The surface the binder covers is mostly a nonpolar patch on neighbouring strands of the target, a DUF6318 domain-containing protein. A helix carrying a glutamate, a tyrosine and alanines borders it on one side, and loops with further acidic residues lie on the other. A good partner must therefore satisfy both greasy and charged ground. These structures and binding effects are all computed estimates, and only experiments could confirm them.

Target sequence: MSRLSSAMLSSILAAVLLSGCQGGSPGTGPSATHTTTASPISSASSPAASAAPSQSAAYKPADAKGKAQNVPVPVMPELAKENSKAGLEAFIGYWYATYSYATETGDLGPWSLATDTATESGAAYKKAIDANYASGSWLVGGRISVPRIEVLWQPGAGSQVAKVQVIQEEIGYLDAHATVRQRTSEASNTAEAVKVTFRNGAWQVIDNGLILGS

Starting binder sequence: MFDFFDDDDDDYDYYFVNGPPEAKNIVLNFLKSGSDDYEKIEEVLKPYFSEERLKKFMKWLRKR

Predicted complex (target, then binder):
């Protein structure tokens, strides 16, 4: 029997983290005259054109008509950069946000910077996302929240492990003609283990998988 | 509720390579169904596992 009650509270957390990250990309030079991006000029009045929230297109989730648009890019919190139990907890939350982002968009960029993609788990996920977005295909849903993260911190160990509650939406599979190409993956609420290392001043995930069994 | 009571902190009771949502769904559906068609699920899971990891998972699955 799942313990759904705890899981539901934290889905909001994941969304907040993603939203908050937009403020971290400052194009807000104080008095800069805005020659920075070679933007079309109408230079006269729009010094903040590159930073303008009014340029932001609205987030639109994927649906039967097309891929997700304008999905907020996860931004790593500063705490997630620390080699500590609290830092690792923050990093794992970030990592699942990049995992969710890649599922929703097909963009493995942030995820691959946080993952050792030469590992079996990393390579398998990369291959699957690439295949699901190949030839104009896309995914619908599949967003992840992680309401519980339990870091099993072992000071001085070469790697660390966390046990994570992972809630994932149903996943639809569309081809380039907007036709369902395979059966829907059902929504899930599962436990995963995540194995990470701290190398060269940064965390990297080296393995993750379902915890099955008692 | 999942349980983290493994006696060895370096050994986790996880038997499925993460990654593709398809593989996760296949495993969860098999477990829910109570099926014992191990040859079929092993064949379906091959694209998602290395041979070594699939062997470990199938060993666990057959004993559960």
């Amino acid at each position: 029997m799942s313990r759904l009650s705890s899981a539901m509270l934290s889905s909001i957390l994941a969304a907040v983290l993603l939203s908050g990250c937009q403020g971290g990309s400052p194009g807000t030079g104080p008095s800069a005259t805005h020659t920075t991006t070679a933007s079309p000029i109408s230079s006269a009045s729009s010094p903040a054109a590159s930073a303008a929230p009014s340029q932001s297109a609205a987030y639109k989730p994927a649906d039967a008509k097309g891929k997700a648009q304008n999905v907020p890019v996860p931004v790593m919190p500063e705490l997630a950069k620390e080699n500590s139990k609290a830092g690792l907890e923050a990093f794992i939350g970030y990592w699942y946000a990049t995992y969710s982002y890649a599922t929703e968009t097909g963009d493995l960029g942030p995820w691959s910077l946080a993952t050792d993609t030469a590992t079996e788990s990393g390579a398998a996920y990369k291959k699957a996302i690439d295949a699901n977005y190949a030839s104009g295909s896309w995914l619908v849903g599949g967003r992840i929240s992680v309401p519980r993260i339990e870091v099993l911190w072992q000071p001085g160990a070469g790697s660390q492990v966390a046990k994570v509650q992972v809630i994932q939406e149903e996943i639809g599979y569309l081809d380039a003609h907007a036709t369902v190409r395979q059966r829907t993956s059902e929504a899930s609420n599962t436990a995963e283990a995540v194995k990470v290392t701290f190398r060269n001043g940064a965390w990297q995930v080296i393995d993750n998988g379902l915890i099955l069994g008692s | 509720m999942f349980d983290f009571f493994d006696d060895d902190d370096d050994d986790y009771d996880y038997y499925f390579v993460n990654g593709p949502p398809e593989a996760k769904n296949i495993v969860l559906n098999f477990l829910k169904s109570g099926s014992d068609d191990y040859e079929k699920i092993e064949e379906v899971l091959k694209p998602y596992f290395s041979e070594e990891r699939l062997k470990k998972f199938m060993k666990w699955l057959r004993k559960r």

In the starting model, the binder's N-terminal loop and first strand lay over target residues Val161, Ala193 and Leu210 to Leu212. Its first helix reached Gln168, Ser188 and Glu192 through Lys24, and Glu186 through Lys32. Its third helix placed Arg53 against Glu120 and Asp207, and Phe57 and Trp60 against Leu212.

### Asp10, Tyr14 and Leu28

The first mutant had glutamate in place of Asp10, lysine in place of Tyr14 and phenylalanine in place of Leu28. Asp10, in a loop, had no steady target contact. Tyr14, also in a loop, lay against Ile211, and Leu28, on the first helix, against Thr190.

The modelled interaction became much weaker, so the starting design remained the working design. Phe28 reached Leu210 as well as Thr190, but Lys14 lost Ile211. A charged side chain probably suits that nonpolar neighbour poorly, though the three edits cannot be separated.

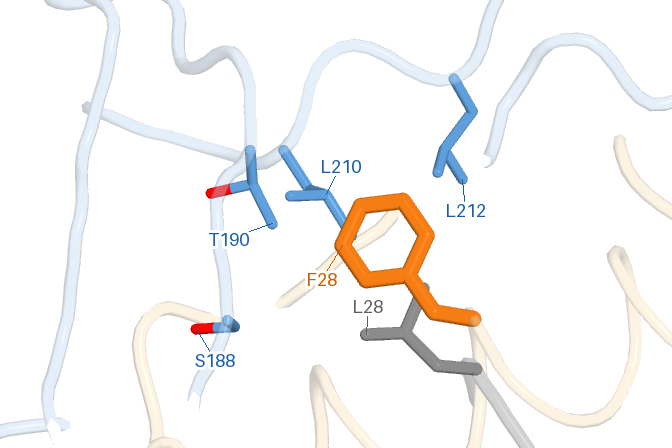
Phenylalanine (orange) in place of Leu28 (gray), with target residues Ser188, Thr190, Leu210 and Leu212 in blue. Dashes in these pictures mark polar contacts in a single prediction; a bond that most other predictions lack is treated as absent in the text.

### Asp13, Asn18, Asn25 and Leu31

The next mutant carried proline in place of Asp13, serine in place of Asn18, aspartate in place of Asn25 and isoleucine in place of Leu31. Asn18, in a loop, touched Ser121. Asn25, at the start of the first helix, touched Ser185 and hydrogen-bonded to the backbone of Glu186. Asp13 and Leu31 made only slight contacts.

This mutant was superior by the score, and all four edits were carried forward. Asp25 kept both of Asn25's contacts and added a salt bridge with Arg183, a plausible benefit of its negative charge, despite lying close to Glu186. Ser18 made a backbone hydrogen bond to Tyr99, and Ile31 now met Leu212. No single edit can claim the gain.

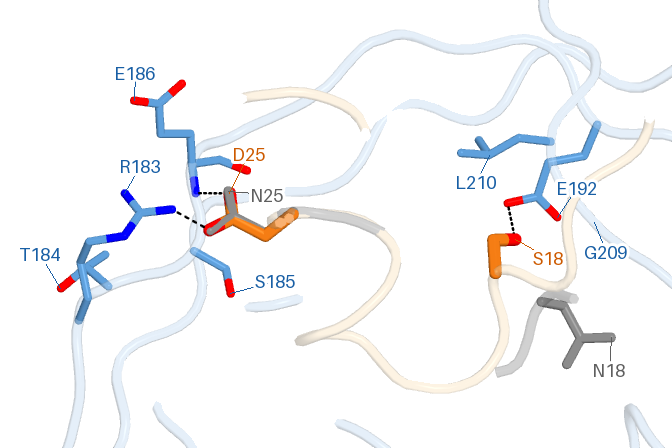
Serine in place of Asn18 and aspartate in place of Asn25, near target residues Arg183, Ser185, Glu186 and Leu210.

### Phe4, Glu22, Asp25 and Ile31

Here tyrosine stood in place of Phe4, glycine in place of Glu22, threonine in place of Asp25 and leucine in place of Ile31. Phe4 lay in a nonpolar setting of Val161, Ala193 and Ile211, beside Lys163. Glu22, in a loop, hydrogen-bonded to Asn132 and touched Tyr173. Asp25 held Arg183 and the Glu186 backbone, and Ile31 met Leu212.

The combination was predicted to diminish binding, and the working design stood. Thr25 kept only Ser185, and Gly22 only a backbone hydrogen bond to Tyr173. Losing two acidic side chains, and their polar contacts, may explain the drop. Tyr4 and Leu31 largely preserved their contacts.

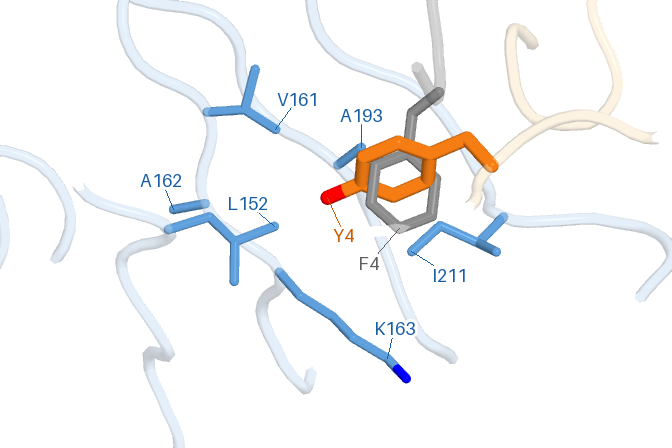
Tyrosine in place of Phe4, near target residues Val161, Lys163, Ala193 and Ile211.

### Gly19, Pro21 and Arg64

This mutant put leucine in place of Gly19, isoleucine in place of Pro21 and glutamine in place of Arg64. Gly19 and Pro21 share the loop leading into the first helix. The former made a backbone hydrogen bond to Tyr99, and the latter touched Ile171. Arg64, at the C-terminus, had no steady target contact.

The modelled interaction grew stronger, and the three edits joined the working design. Leu19 gained contact with Leu210 while its backbone bonded to Tyr125 instead, and Ile21 reached both Ile171 and Tyr173. Added nonpolar surface is a likely reason, shared between the two loop edits.

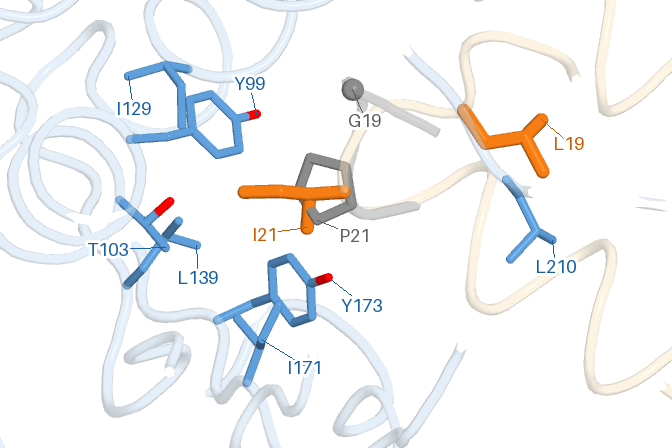
Leucine in place of Gly19 and isoleucine in place of Pro21, near target residues Tyr99, Ile171, Tyr173 and Leu210.

### Phe5, Tyr14 and Phe16

Methionine replaced Phe5, phenylalanine replaced Tyr14 and serine replaced Phe16. Phe5 had no steady contact. Tyr14 touched Leu152, Lys163 and Ile211, while Phe16, on the first strand, spread over Ala193, Asp207, Asn208, Gly209 and Ile211.

By the score, the mutant was about level with the working design, which was kept. Ser16 retained only Ile211, whereas Phe14 touched Lys163, Ala193 and Ile211. The contacts do not explain why so much lost surface at position 16 cost so little.

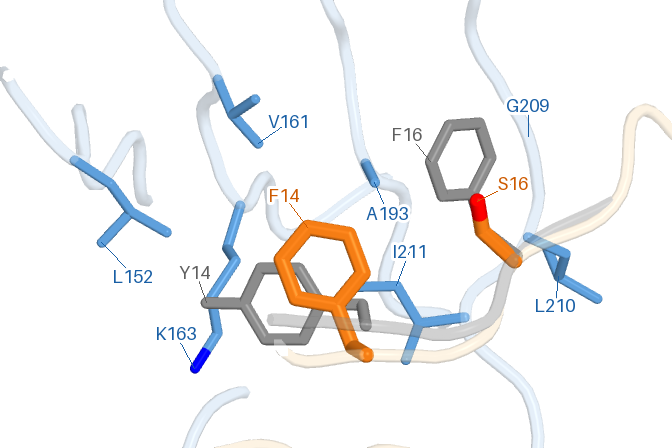
Phenylalanine in place of Tyr14 and serine in place of Phe16, near target residues Lys163, Ala193, Gly209 and Ile211.

### Pro20

A single edit placed alanine in place of Pro20, a loop residue resting against Ala124, Tyr125 and Ala128 on a target helix.

It was inferior by the score, so proline stayed. Ala20 made only slight contact with the same three residues. Its smaller side chain probably covered that helix less well, although Ile21 picked up Tyr125 and Ile129 as the pose shifted.

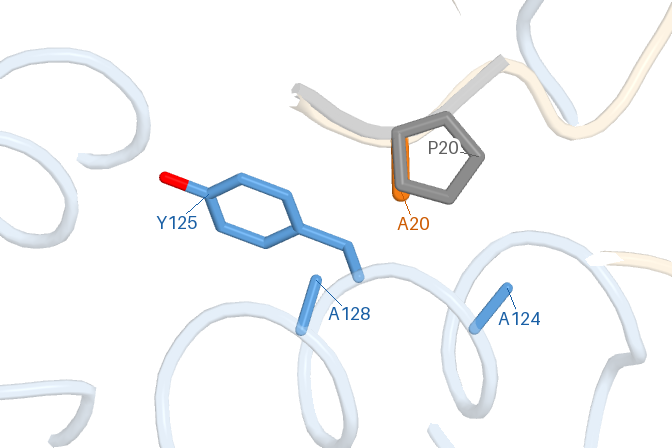
Alanine in place of Pro20, near target residues Ala124, Tyr125 and Ala128.

### Phe4, Phe16 and Ser18

Threonine took the place of Phe4, asparagine that of Phe16 and threonine that of Ser18. In the working design, Phe4 now had only a slight contact with Lys163, while Phe16 kept its broad strand contacts. Ser18 hydrogen-bonded to Ser121, Asp207 and the backbone of Asn208.

Predicted binding fell sharply, and none of the edits was kept. Asn16 touched only Gly209, and Thr18 held on to Ser121 and the Asn208 backbone. Thr4 found Asp207. Exchanging a large nonpolar side chain for a polar one at position 16 may have contributed, but the bundle hides each edit's share.

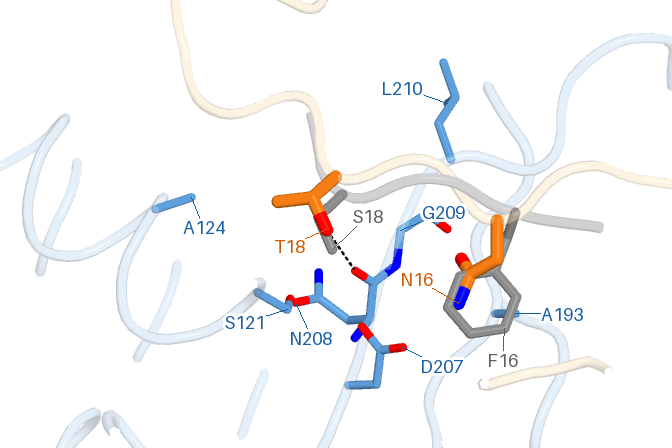
Asparagine in place of Phe16 and threonine in place of Ser18, near target residues Ser121, Asp207, Asn208 and Gly209.

### Phe4, Phe16 and Phe57

Asparagine again replaced Phe16, this time with tryptophan in place of both Phe4 and Phe57. Phe57, on the third helix, lay against Leu212.

The modelled interaction was far weaker, and the working design was unchanged. Asn16 had little more than a slight contact with Asn208, and the strand pairing of Tyr15 and Val17 with the target was lost. Trp57 still met Leu212, and Trp4 met Lys163. Asparagine's polarity is again a possible cause, not an isolated one.

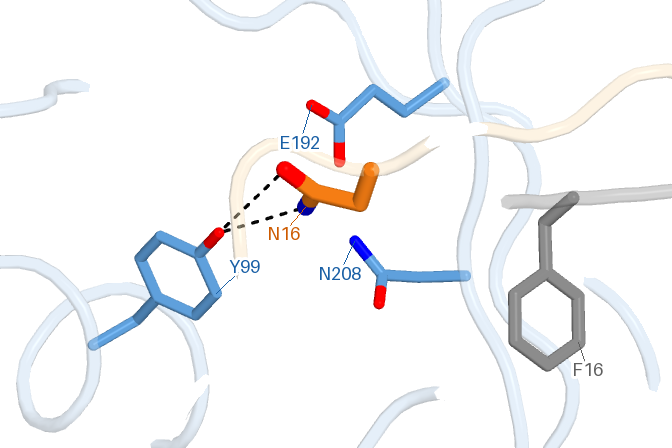
Asparagine in place of Phe16, with the old binder laid onto the new pose, near target residues Tyr99, Glu192 and Asn208.

### Asp3, Tyr15 and Leu28

This mutant had arginine in place of Asp3, methionine in place of Tyr15 and threonine in place of Leu28. Asp3 had no steady contact. Tyr15, on the first strand, paired backbone to backbone with Leu212 and also covered it with its side chain. Leu28 touched Thr190 and Leu210.

The mutant was predicted to diminish binding greatly, and was set aside. Met15 kept the backbone pairing but not the side-chain contact, and Thr28 only grazed Leu210. The smaller, more polar threonine probably gave up useful nonpolar contact, though it was not tested alone.

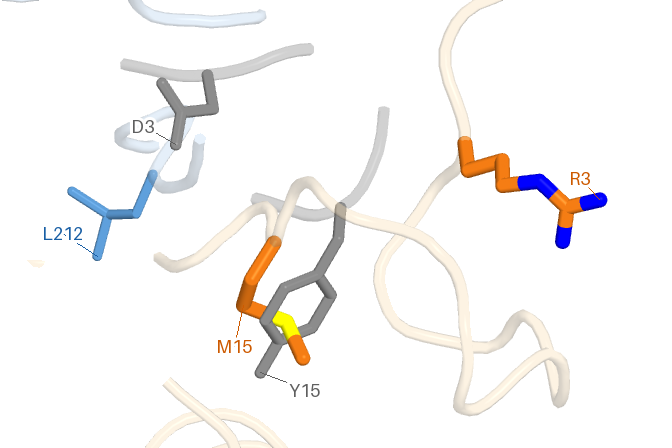
Arginine in place of Asp3 and methionine in place of Tyr15, with target residue Leu212.

### Phe4, Leu19, Glu22 and Ser50

Methionine stood in place of Phe4, glutamate in place of Leu19, leucine in place of Glu22 and threonine in place of Ser50. Leu19 touched Leu210 and made its backbone bond to Tyr125. Glu22 hydrogen-bonded to Asn132 and Gln182 and touched Tyr173. Ser50, in a loop, hydrogen-bonded to Glu120.

By the score this was far inferior, and the working design held. Glu19 lost Leu210, and Leu22 kept only a contact with Gln182. Charge had been put where the neighbour was nonpolar, and removed where the neighbours were polar, a likely mismatch. Thr50 preserved the bond to Glu120.

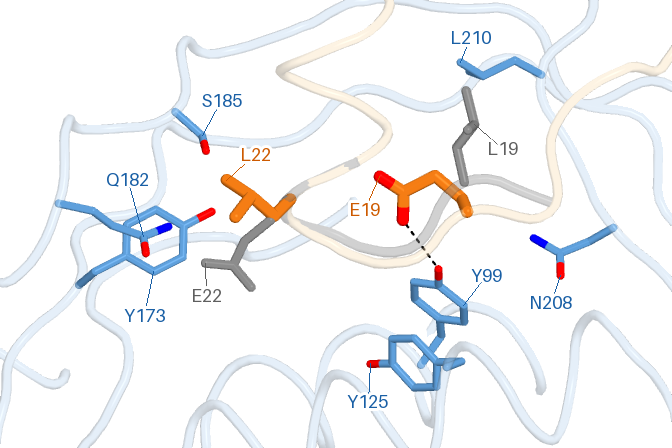
Glutamate in place of Leu19 and leucine in place of Glu22, near target residues Tyr125, Tyr173, Gln182 and Leu210.

### Val17, Asp25, Lys32 and Arg53

The edits were asparagine in place of Val17, histidine in place of Asp25, arginine in place of Lys32 and lysine in place of Arg53. Val17 paired by backbone with Leu210 and touched Leu212. Asp25 touched Ser185 and bonded to the Glu186 backbone. Lys32 and Arg53 formed salt bridges with Glu186 and Glu120.

The modelled interaction weakened greatly, and no edit was retained. Both salt bridges survived, as did His25's bond to the Glu186 backbone. Asn17, however, lost the strand pairing and Leu212, so its polarity is the likelier problem, though unproven in this bundle.

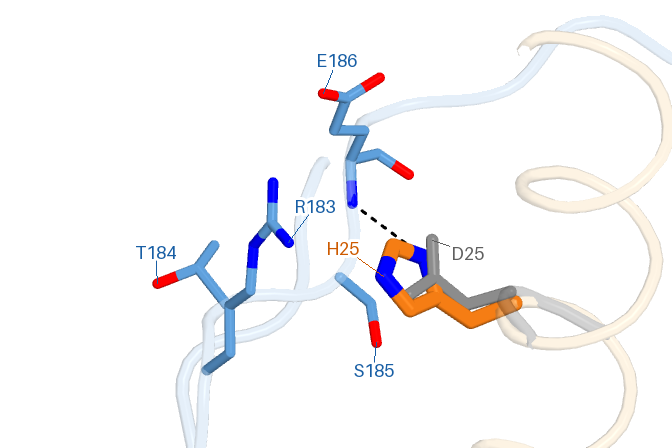
Histidine in place of Asp25, near target residues Arg183, Thr184, Ser185 and Glu186.

### Met1

Phenylalanine in place of Met1 was the only edit. Met1, at the loose N-terminus, had no steady target contact.

The score barely moved, and methionine was kept. Phe1 touched nothing on the target either, which fits the lack of effect.

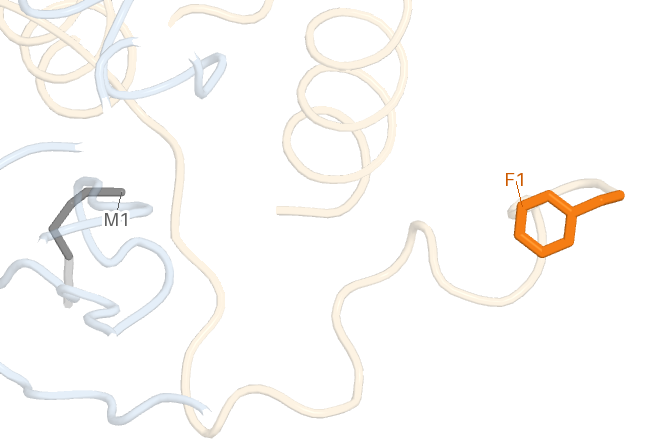
Phenylalanine in place of Met1, with the old binder laid onto the new pose and no target residue close enough to be drawn.

### Phe16

Valine was tried alone in place of Phe16, which still spread over Ala193, Asp207, Asn208, Gly209 and Ile211.

This edit was predicted to boost binding, and Val16 entered the working design. It touched only Ala193 and Gly209, while Trp60 gained Gly213. The smaller side chain stayed nonpolar, as suits Ala193, but the contact list alone does not explain the gain.

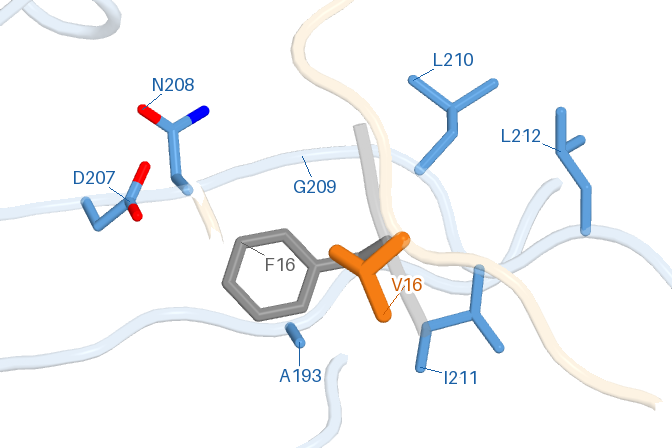
Valine in place of Phe16, near target residues Ala193, Asp207, Gly209 and Ile211.

### Val17

Leucine was placed alone in place of Val17, the strand residue paired with Leu210 and touching Leu212.

The result was inferior by the score, and valine remained. Leu17 kept the backbone pairing but lost its side-chain contact with Leu212. Its larger side chain probably fitted less well there.

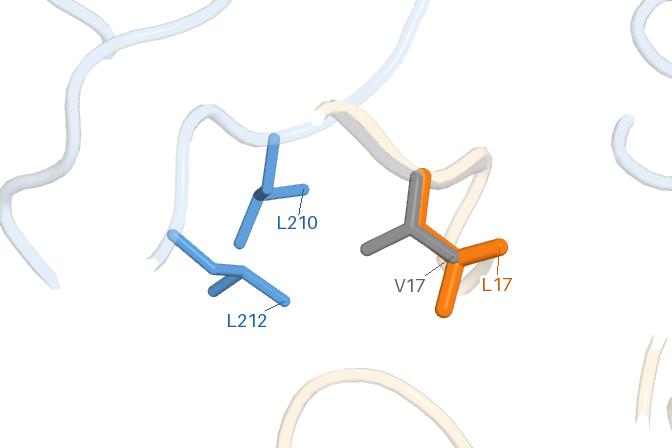
Leucine in place of Val17, near target residues Leu210 and Leu212.

### Val16, Leu19, Lys24 and Asn29

Tryptophan stood in place of Val16, valine in place of Leu19, glutamine in place of Lys24 and serine in place of Asn29. Val16 touched Ala193 and Gly209, and Leu19 touched Leu210. Lys24, on the first helix, hydrogen-bonded to Gln168 and Ser188. Asn29 only brushed Glu186.

Predicted binding dropped steeply, and the working design was left as it was. The model did not settle on a reliable placement for the mutant, so its new contacts cannot be read. Tryptophan's bulk is one possible cause among four edits.

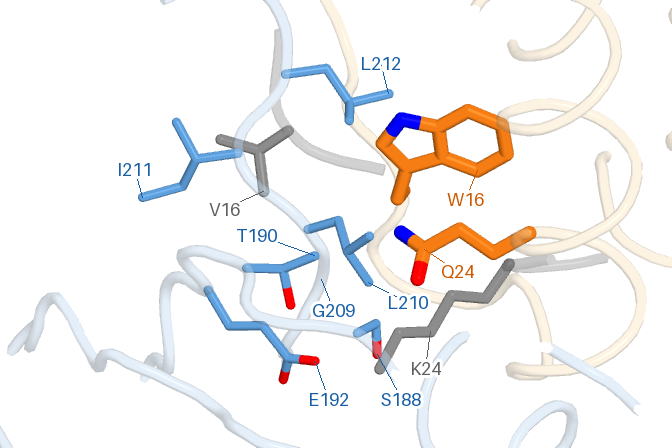
Tryptophan in place of Val16 and glutamine in place of Lys24, laid onto the earlier design's pose, near target residues Ser188, Glu192, Leu210 and Ile211.

### The best design and what this target wants

The best design was the one that gained Val16, and by the score it was far superior to the start. It also carried Pro13, Ser18, Leu19, Ile21, Asp25, Ile31 and Gln64.

Final binder sequence: MFDFFDDDDDDYPYYVVSLPIEAKDIVLNFIKSGSDDYEKIEEVLKPYFSEERLKKFMKWLRKQ

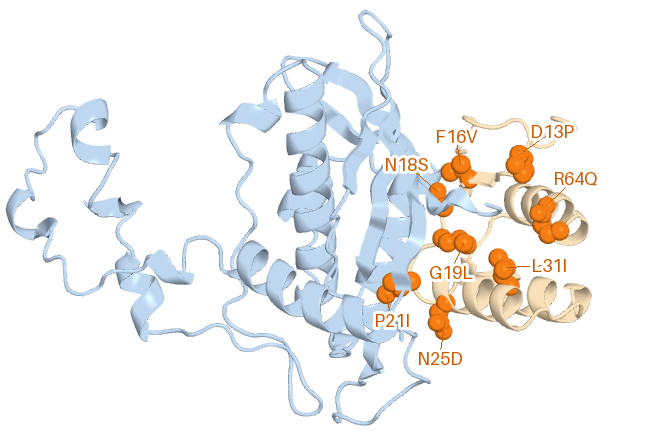
The whole final complex, with the target in pale blue, the binder in pale orange and the side chains that differ from the start as orange spheres.

The predictions favored a compact nonpolar first strand against Ala193 and Leu210 to Leu212. The clearest evidence came from single edits: valine beat phenylalanine at position 16 and leucine at position 17. Asparagine at either position appeared only in much weaker mutants, always with other edits. Serine at 16, also in a bundle, was about neutral, so polarity there was not uniformly costly.

In the next loop, Pro20 was favored over alanine against the target's Ala124, Tyr125 and Ala128. Leu19 and Ile21 arrived together in a stronger mutant, and glutamate or valine at 19 appeared only in far weaker ones. Glu22 suited Asn132 and Gln182, since the bundles that replaced it with glycine or leucine both scored worse.

On the first helix, a mid-sized nonpolar side chain at position 28 and an acidic one at 25 looked preferable, though their alternatives were never tested alone. Positive charge at 32 and 53 matched Glu186 and Glu120, and either lysine or arginine could form those salt bridges. Met1 made no contact, and changing it offered little.

The predictions therefore advise against charge facing Leu210 or Ile211, against extra bulk at position 17, and against trimming Pro20. Advice drawn from bundled edits remains tentative until each is tried alone.